Target, an archaeal molybdopterin converting factor subunit 1: MLLKVKYFARFRELAGKGEEDFEVGDGINVLDLKKMILNDHPLLLSYESSMIVARNDNFARDEEYLRAGDEIDFFPPVSGG

Starting nanobody (VHH): EVQLQASGGGLVQAGGSLRLSCAASRSVFSDGLNGWYRQAPGKQRELVASIFPNGVTAYPDSVKGRFAISRDNAENTVYLQMNSLKPEDTAVYYCNTFLDVTTNFWGQGTQVTVSS

Backbone model:
């Protein structure tokens, strides 16, 4: 399935890009994707517990499974802005 | 202490194939997010393949359909099959296993050079 990942605010600088696409097999959730993104962009590691993740413009819970065509957005903490 | 050894790089003509191997000094791949990364001169290191603990794989669009990651837990080894290689695939390739934010292991790289 095709997923789009976007990075907002300072996360764009830390990831070195504003968006990227992945081809992913069925059976992973938001937490799984977060781990892959943190490993791919290690400057984000310190934000693991404080980052905001949205799935299709709604706040995403770790246990939500991903579906084809999802957009997953990563934001820094709001007050740290 | 975990050591990862990447091997299998070399010189190959465009359109060719290579298989990279990443051997771990002990059993770590079954519990980790395992990945292959590459870095070309002057560029950032980028992910080219991941395999999750449950066996699900993920690939960035740049290698879609050409690369395949696999894992052999009995041999403590992760593989990257690279097909239909292009000159832009030329890079040093690194393997990695990520257990959690405090436990992240990287191998030394293996050079892949794709000639036109």

The site ran from the target's D21–V24 strand, through its G25–I28 loop, to the helix bearing D32, K35, M36 and N39. The nanobody's T57, Y59 and D61 made backbone hydrogen bonds along the strand and loop. Its L33, L47, S50, F52 and A58 surrounded target M36, while its Y37, N96 and N104 hydrogen-bonded to target N39.

All structures and changes in binding came from computation, not measurement. Both chains are numbered sequentially, with no antibody scheme. Every substitution was in the nanobody, and each candidate was built on and compared with the incumbent, the best design so far.

## Candidate 1

A58W with Y59H was predicted to weaken binding severely, and no reliable complex emerged. In CDR2, A58 had rested against target V24 and M36, beside the backbone bond from Y59 to target E23. Tryptophan may have been too large to let the backbones meet. The starting design stayed the incumbent.

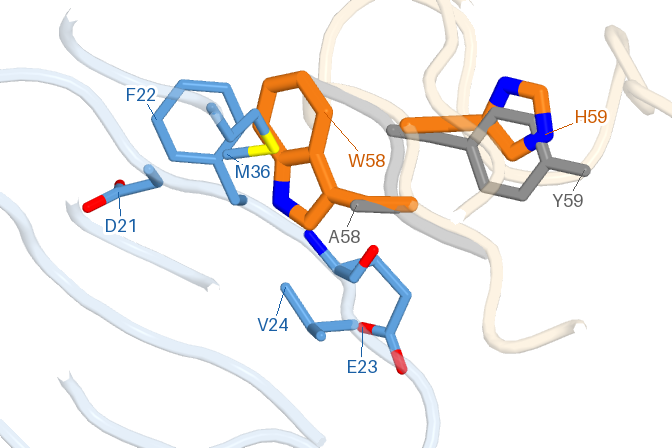
A58W and Y59H near target E23, V24 and M36, with old side chains gray, new ones orange and target residues blue. In every panel, a dashed line is a polar contact in that particular model; the discussion ignores those that don't recur across predictions.

## Candidate 2

L33E and F98Y came out far behind in the prediction. L33 in CDR1 had lain against target K35 and M36, and F98 in CDR3 against target K35, N39 and L45. Adding a charge and a hydroxyl to these nonpolar contacts may have been costly, but there was no dependable pose to inspect.

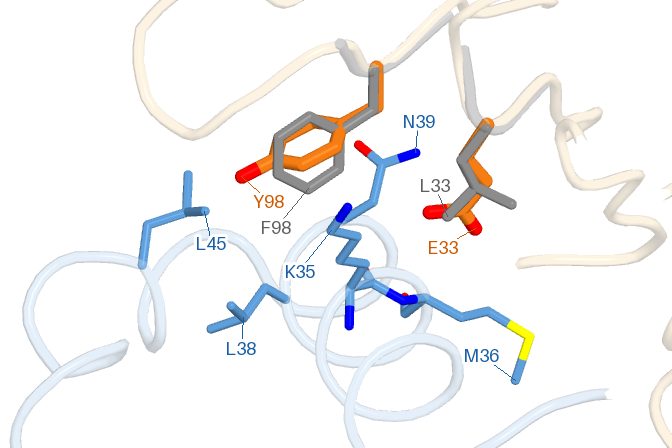
F98Y and L33E near target K35, M36, N39 and L45.

## Candidate 3

The CDR3 pair N96R and F98L was computed to be highly unfavorable, leaving the binding mode uncertain. N96 had hydrogen-bonded to target N39, which F98 also touched. A long, charged arginine plausibly could not stand in for the compact amide, and leucine offered less surface than the ring.

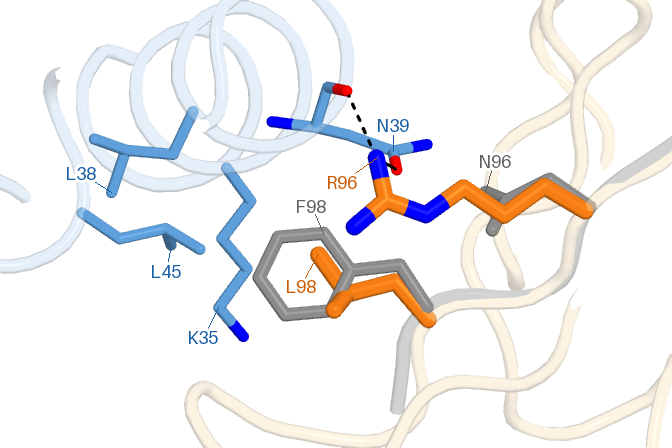
F98L and N96R near target K35, N39 and L45.

## Candidate 4

Combining A58F with N104H was expected to reduce affinity sharply. No trustworthy pose was found. An aromatic ring again replaced the methyl facing target V24 and M36, suggesting crowding, although the loss of the CDR3 amide bonded to target N39 could also have mattered.

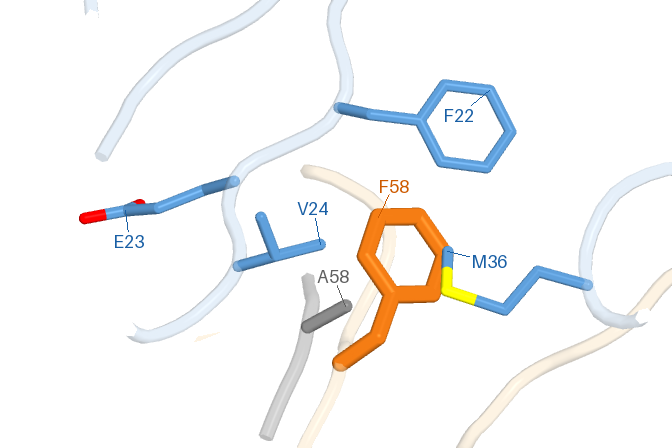
A58F near target V24 and M36.

## Candidate 5

F52L plus F98H was predicted to diminish binding greatly, and the nanobody could not be placed with confidence. F52 in CDR2 had spanned target I28, D32 and M36. Leucine may have covered that patch less fully, while histidine made the contact with target L45 more polar.

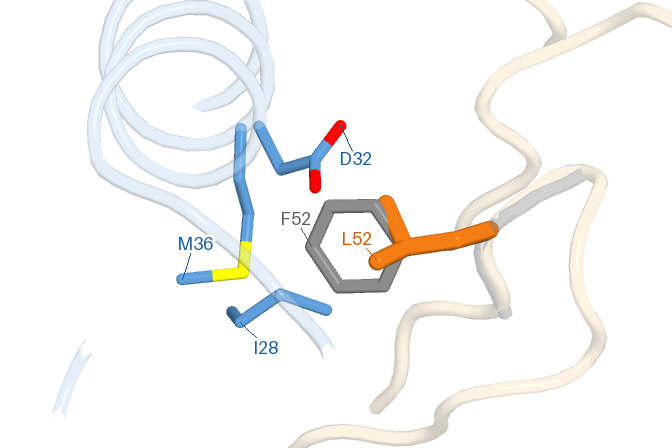
F52L near target I28, D32 and M36.

## Candidate 6

With S50D and V56Y, both in CDR2, the prediction fell far behind and gave no settled pose. S50 had touched target M36, and V56 had fitted against target G25, G27 and I28. Burying a carboxylate beside methionine, or pressing a large ring into that loop, could each have been responsible.

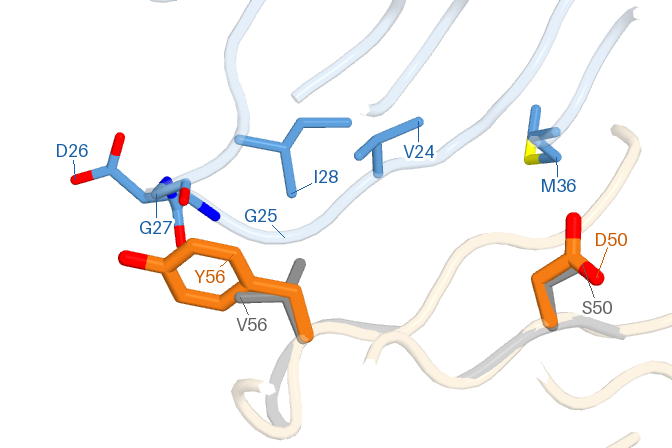
V56Y and S50D near target G25, G27, I28 and M36.

## Candidate 7

V101Y and N104V, both in CDR3, were predicted to strengthen binding. V101 had touched target L45 and E48; tyrosine kept these and reached target K35 and L38 as well. V104 gave up the hydrogen bond to target N39 and only grazed it. The ring's wider coverage probably outweighed that loss, and this candidate became the incumbent.

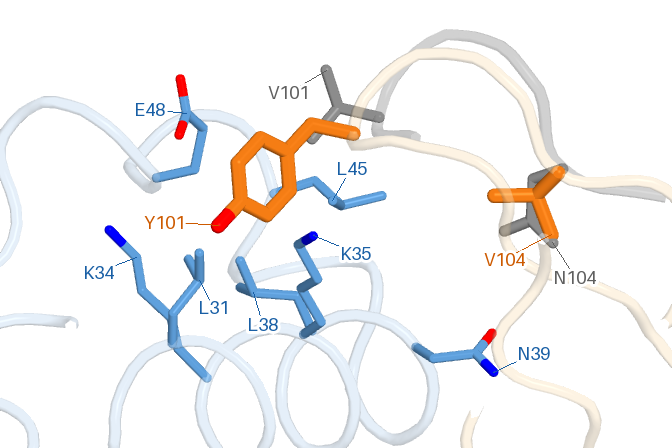
V101Y and N104V near target K35, L38, N39, L45 and E48.

## Candidate 8

V56T and N96G were computed to be strongly unfavorable, with no credible complex. Threonine kept valine's shape but brought a hydroxyl to the contact with the target's G25–I28 loop. Glycine removed the side chain that bonded to target N39, perhaps a heavy loss with N104 already gone.

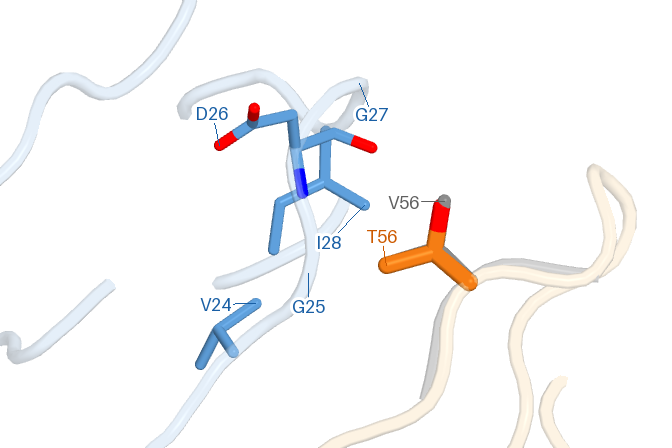
V56T near target G25, G27 and I28.

## Candidate 9

S50R with N54D came out far behind in the prediction. The old serine had touched target M36, and N54 in CDR2 had hydrogen-bonded to the backbone of target G27. The nanobody now adopted a different pose, with R50 bonded to the backbone of target S50 and M51, and D54 in a salt bridge with target R61. These polar contacts apparently did not make up for disrupting the original fit.

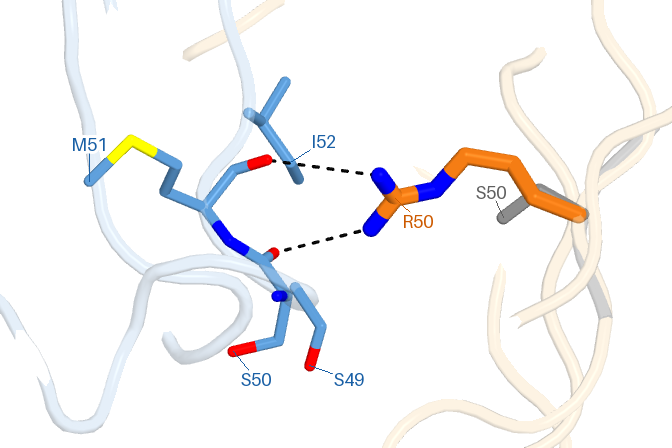
S50R near target S50 and M51.

## Candidate 10

F98L and Y101R were expected to reduce affinity. The incumbent's two rings had both covered target K35, L38 and L45. L98 retained only target N39, and R101 merely brushed target L31, L45 and E48, forming no salt bridge with the glutamate. Thinner nonpolar coverage was the likely cost.

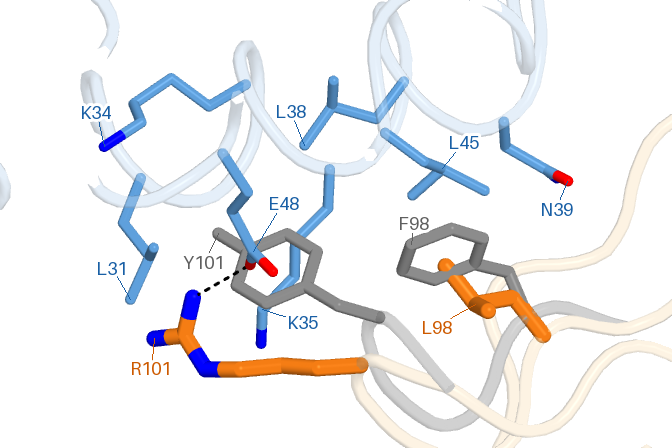
Y101R and F98L near target K35, L38, N39, L45 and E48.

## Candidate 11

For A58I with Y59R, binding was predicted to weaken drastically, and no pose was reliable. A58 had sat against target V24, next to the backbone bond from Y59 to target E23. A third larger residue at 58 had now fared badly, consistent with tight space, though each came with another substitution.

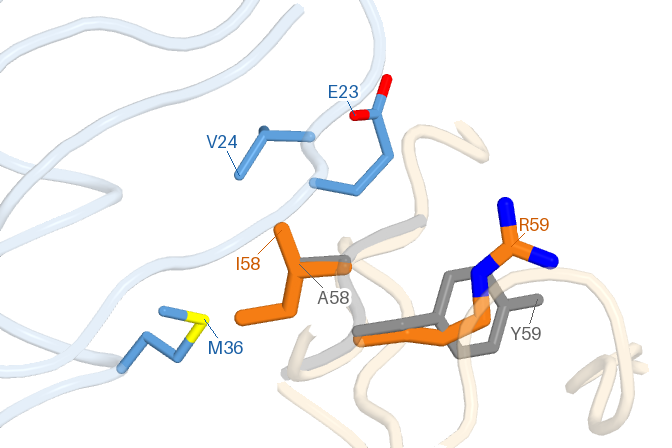
A58I and Y59R near target E23, V24 and M36.

## Candidate 12

N54P and F98A were predicted to diminish binding steeply, leaving the complex unresolved. Proline could not donate the hydrogen bond that N54 had made to target G27, and may have distorted CDR2. Alanine was presumably too short to replace the ring against target K35, L38, N39 and L45.

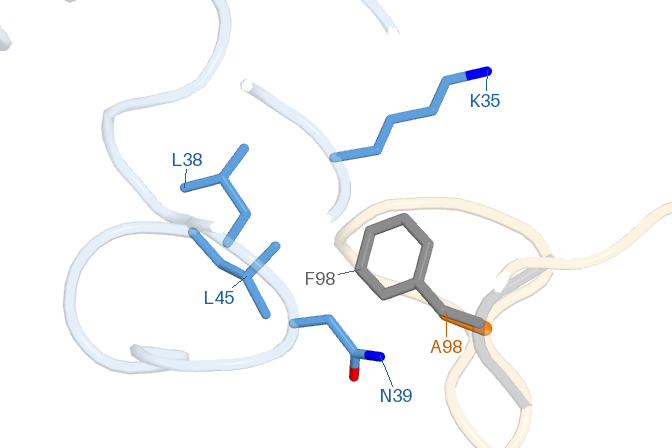
F98A near target K35, L38, N39 and L45.

## Candidate 13

L33W together with F52I was computed to be very unfavorable. Both original residues had touched target M36, with L33 also meeting target K35 and F52 meeting target I28 and D32. The replacements were still hydrophobic, yet no convincing pose formed, suggesting that shape mattered here too.

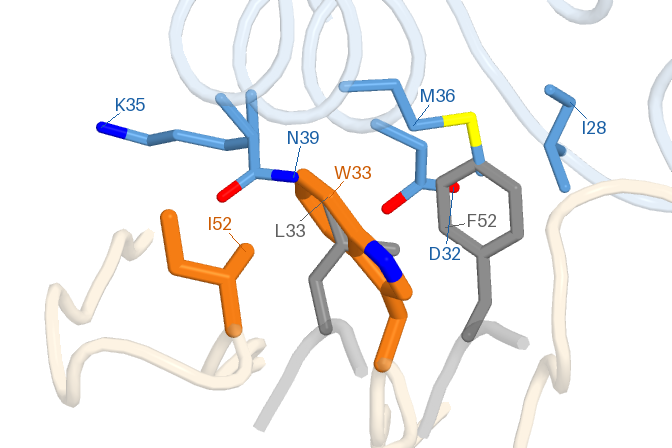
L33W and F52I near target I28, D32, K35 and M36.

## Candidate 14

Y59V and F98M came out ahead in the prediction and were carried forward. V59 preserved the backbone bond to target E23, and framework D61 gained contact with target D21. M98 kept target K35 and N39 but lost target L38 and L45. Valine may have suited the strand-like backbone, and flexible methionine the helix surface, but the contacts did not clearly explain the gain.

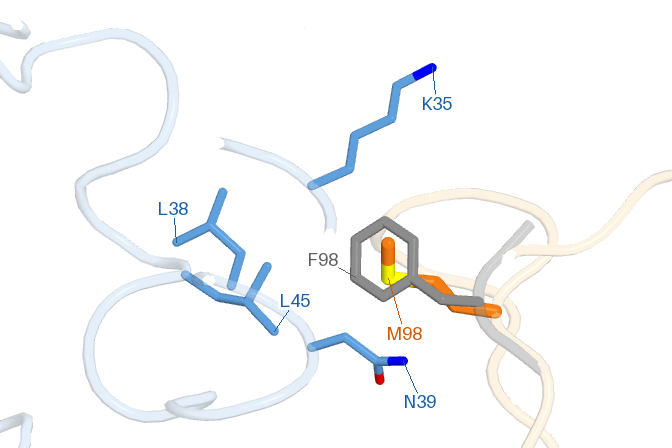
F98M near target K35, L38, N39 and L45.

## Candidate 15

V56A and the reversion V59Y were predicted to weaken binding. A56 still touched target G25 and I28 but no longer reached G27. Y59 held the backbone bond to target E23, while the contact between nanobody D61 and target D21 disappeared. Either loosening could have contributed, and the incumbent kept both valines.

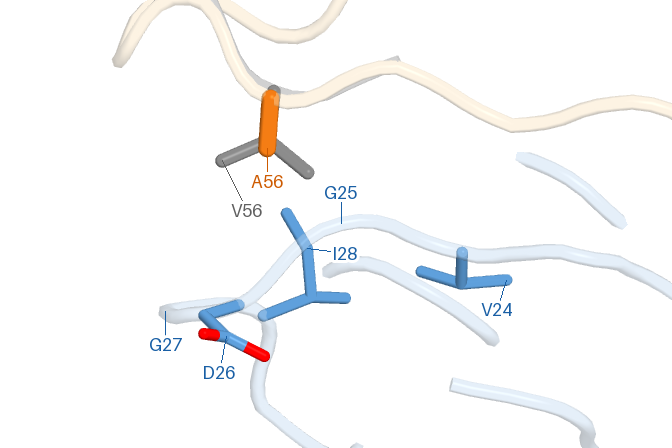
V56A near target G25, G27 and I28.

## Candidate 16

The prediction put S50Y with Y101A far behind, without a dependable pose. Tyrosine probably crowded target M36 where serine had fitted. Alanine also removed the ring that had stretched across target K35, L38, L45 and E48.

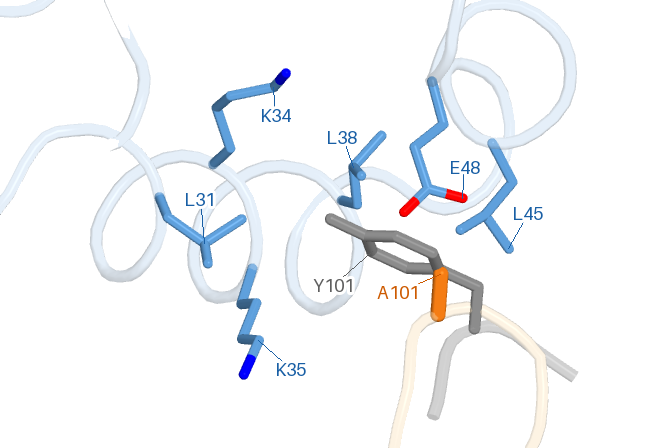
Y101A near target K35, L38, L45 and E48.

## Candidate 17

N34D and the reversion V104N were expected to enhance affinity, giving a new incumbent. N104 restored the hydrogen bond to target N39, whereas CDR1 position 34 made no persistent target contact before or after. Nanobody Y101 shifted away from target L38 and L45, hydrogen-bonding to target D32 and through a backbone bond to K35, and nanobody A58 lost touch with target M36. The added polar bonds offered a plausible explanation, though an indirect effect of D34 could not be excluded.

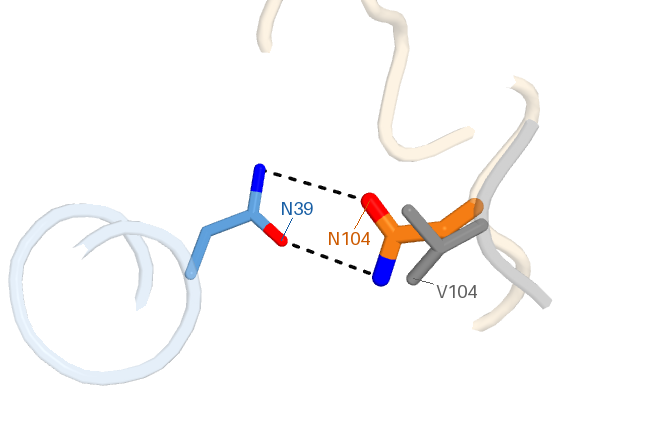
V104N beside target N39.

## Candidate 18

L33Q with V59K was computed to be unfavorable. Q33 kept contact with target M36 but lost K35, whose aliphatic stem may have preferred leucine. K59 retained the backbone bond to target E23 without gaining a salt bridge to it. The incumbent was unchanged.

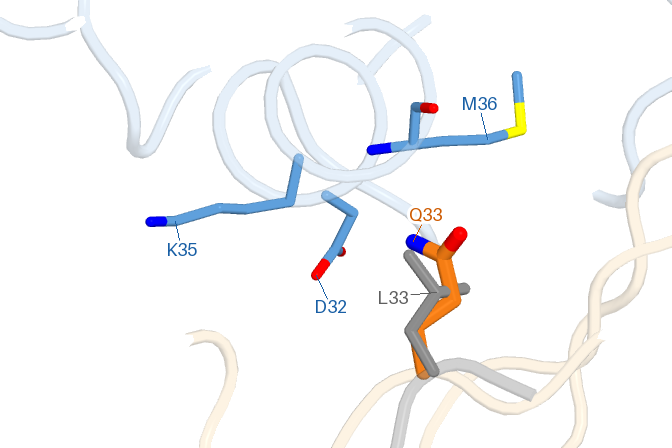
L33Q near target D32, K35 and M36.

## Candidate 19

Y101V and N104K were predicted to diminish binding greatly. V101 returned to target L45 and E48, giving up tyrosine's bonds to target D32 and K35. K104 only skimmed target L38, N39 and L45, with no hydrogen bond to N39. Framework Y37 gained contact with target D40, evidently too little to compensate.

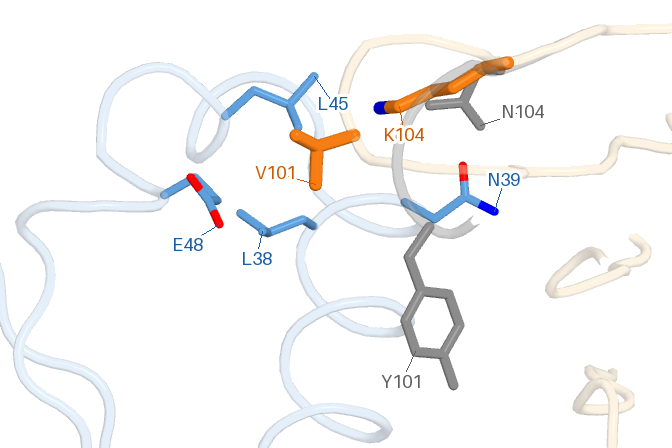
Y101V and N104K near target L38, N39, L45 and E48.

## What the predictions favored

Candidate 17 was the best overall, carrying N34D, Y59V, F98M and V101Y. It came out far ahead of the start in the prediction, with a confidently modelled interface.

Final sequence: EVQLQASGGGLVQAGGSLRLSCAASRSVFSDGLDGWYRQAPGKQRELVASIFPNGVTAVPDSVKGRFAISRDNAENTVYLQMNSLKPEDTAVYYCNTMLDYTTNFWGQGTQVTVSS

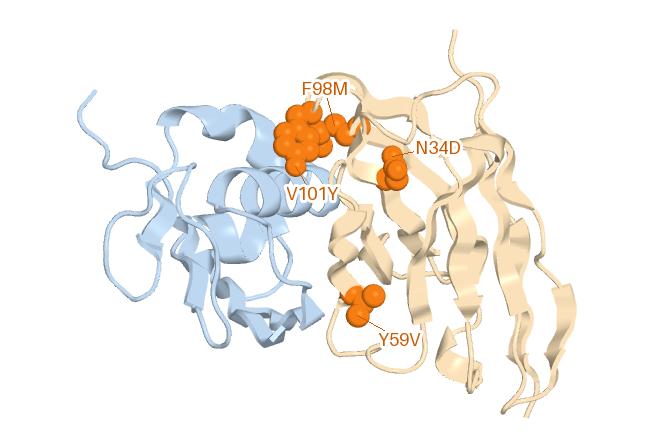
The final complex, with the target pale blue, the nanobody pale orange and side chains that differ from the start as orange spheres.

Because substitutions came in pairs, individual preferences remained inferences. Along the target's D21–G27 stretch, the predictions favored backbone pairing through nanobody positions 57, 59 and 61, with a small A58, valines at 56 and 59, and N54 bonding to target G27. Framework K64 added a salt bridge to target E23 in the final model.

Around target M36, they favored hydrophobic L33, L47 and F52 beside a small, uncharged S50. Target N39 was best served by neutral hydrogen-bonding partners, the nanobody's Y37, N96 and N104. Beside target K35, the preferred combination was a flexible, nonpolar M98 and an aromatic Y101 that could also bond to target D32.

The changes to avoid, according to the predictions, were added bulk at 50 or 58, charge at 50, polar residues at 33, replacement of F52 or N96, and loss of the ring at 101.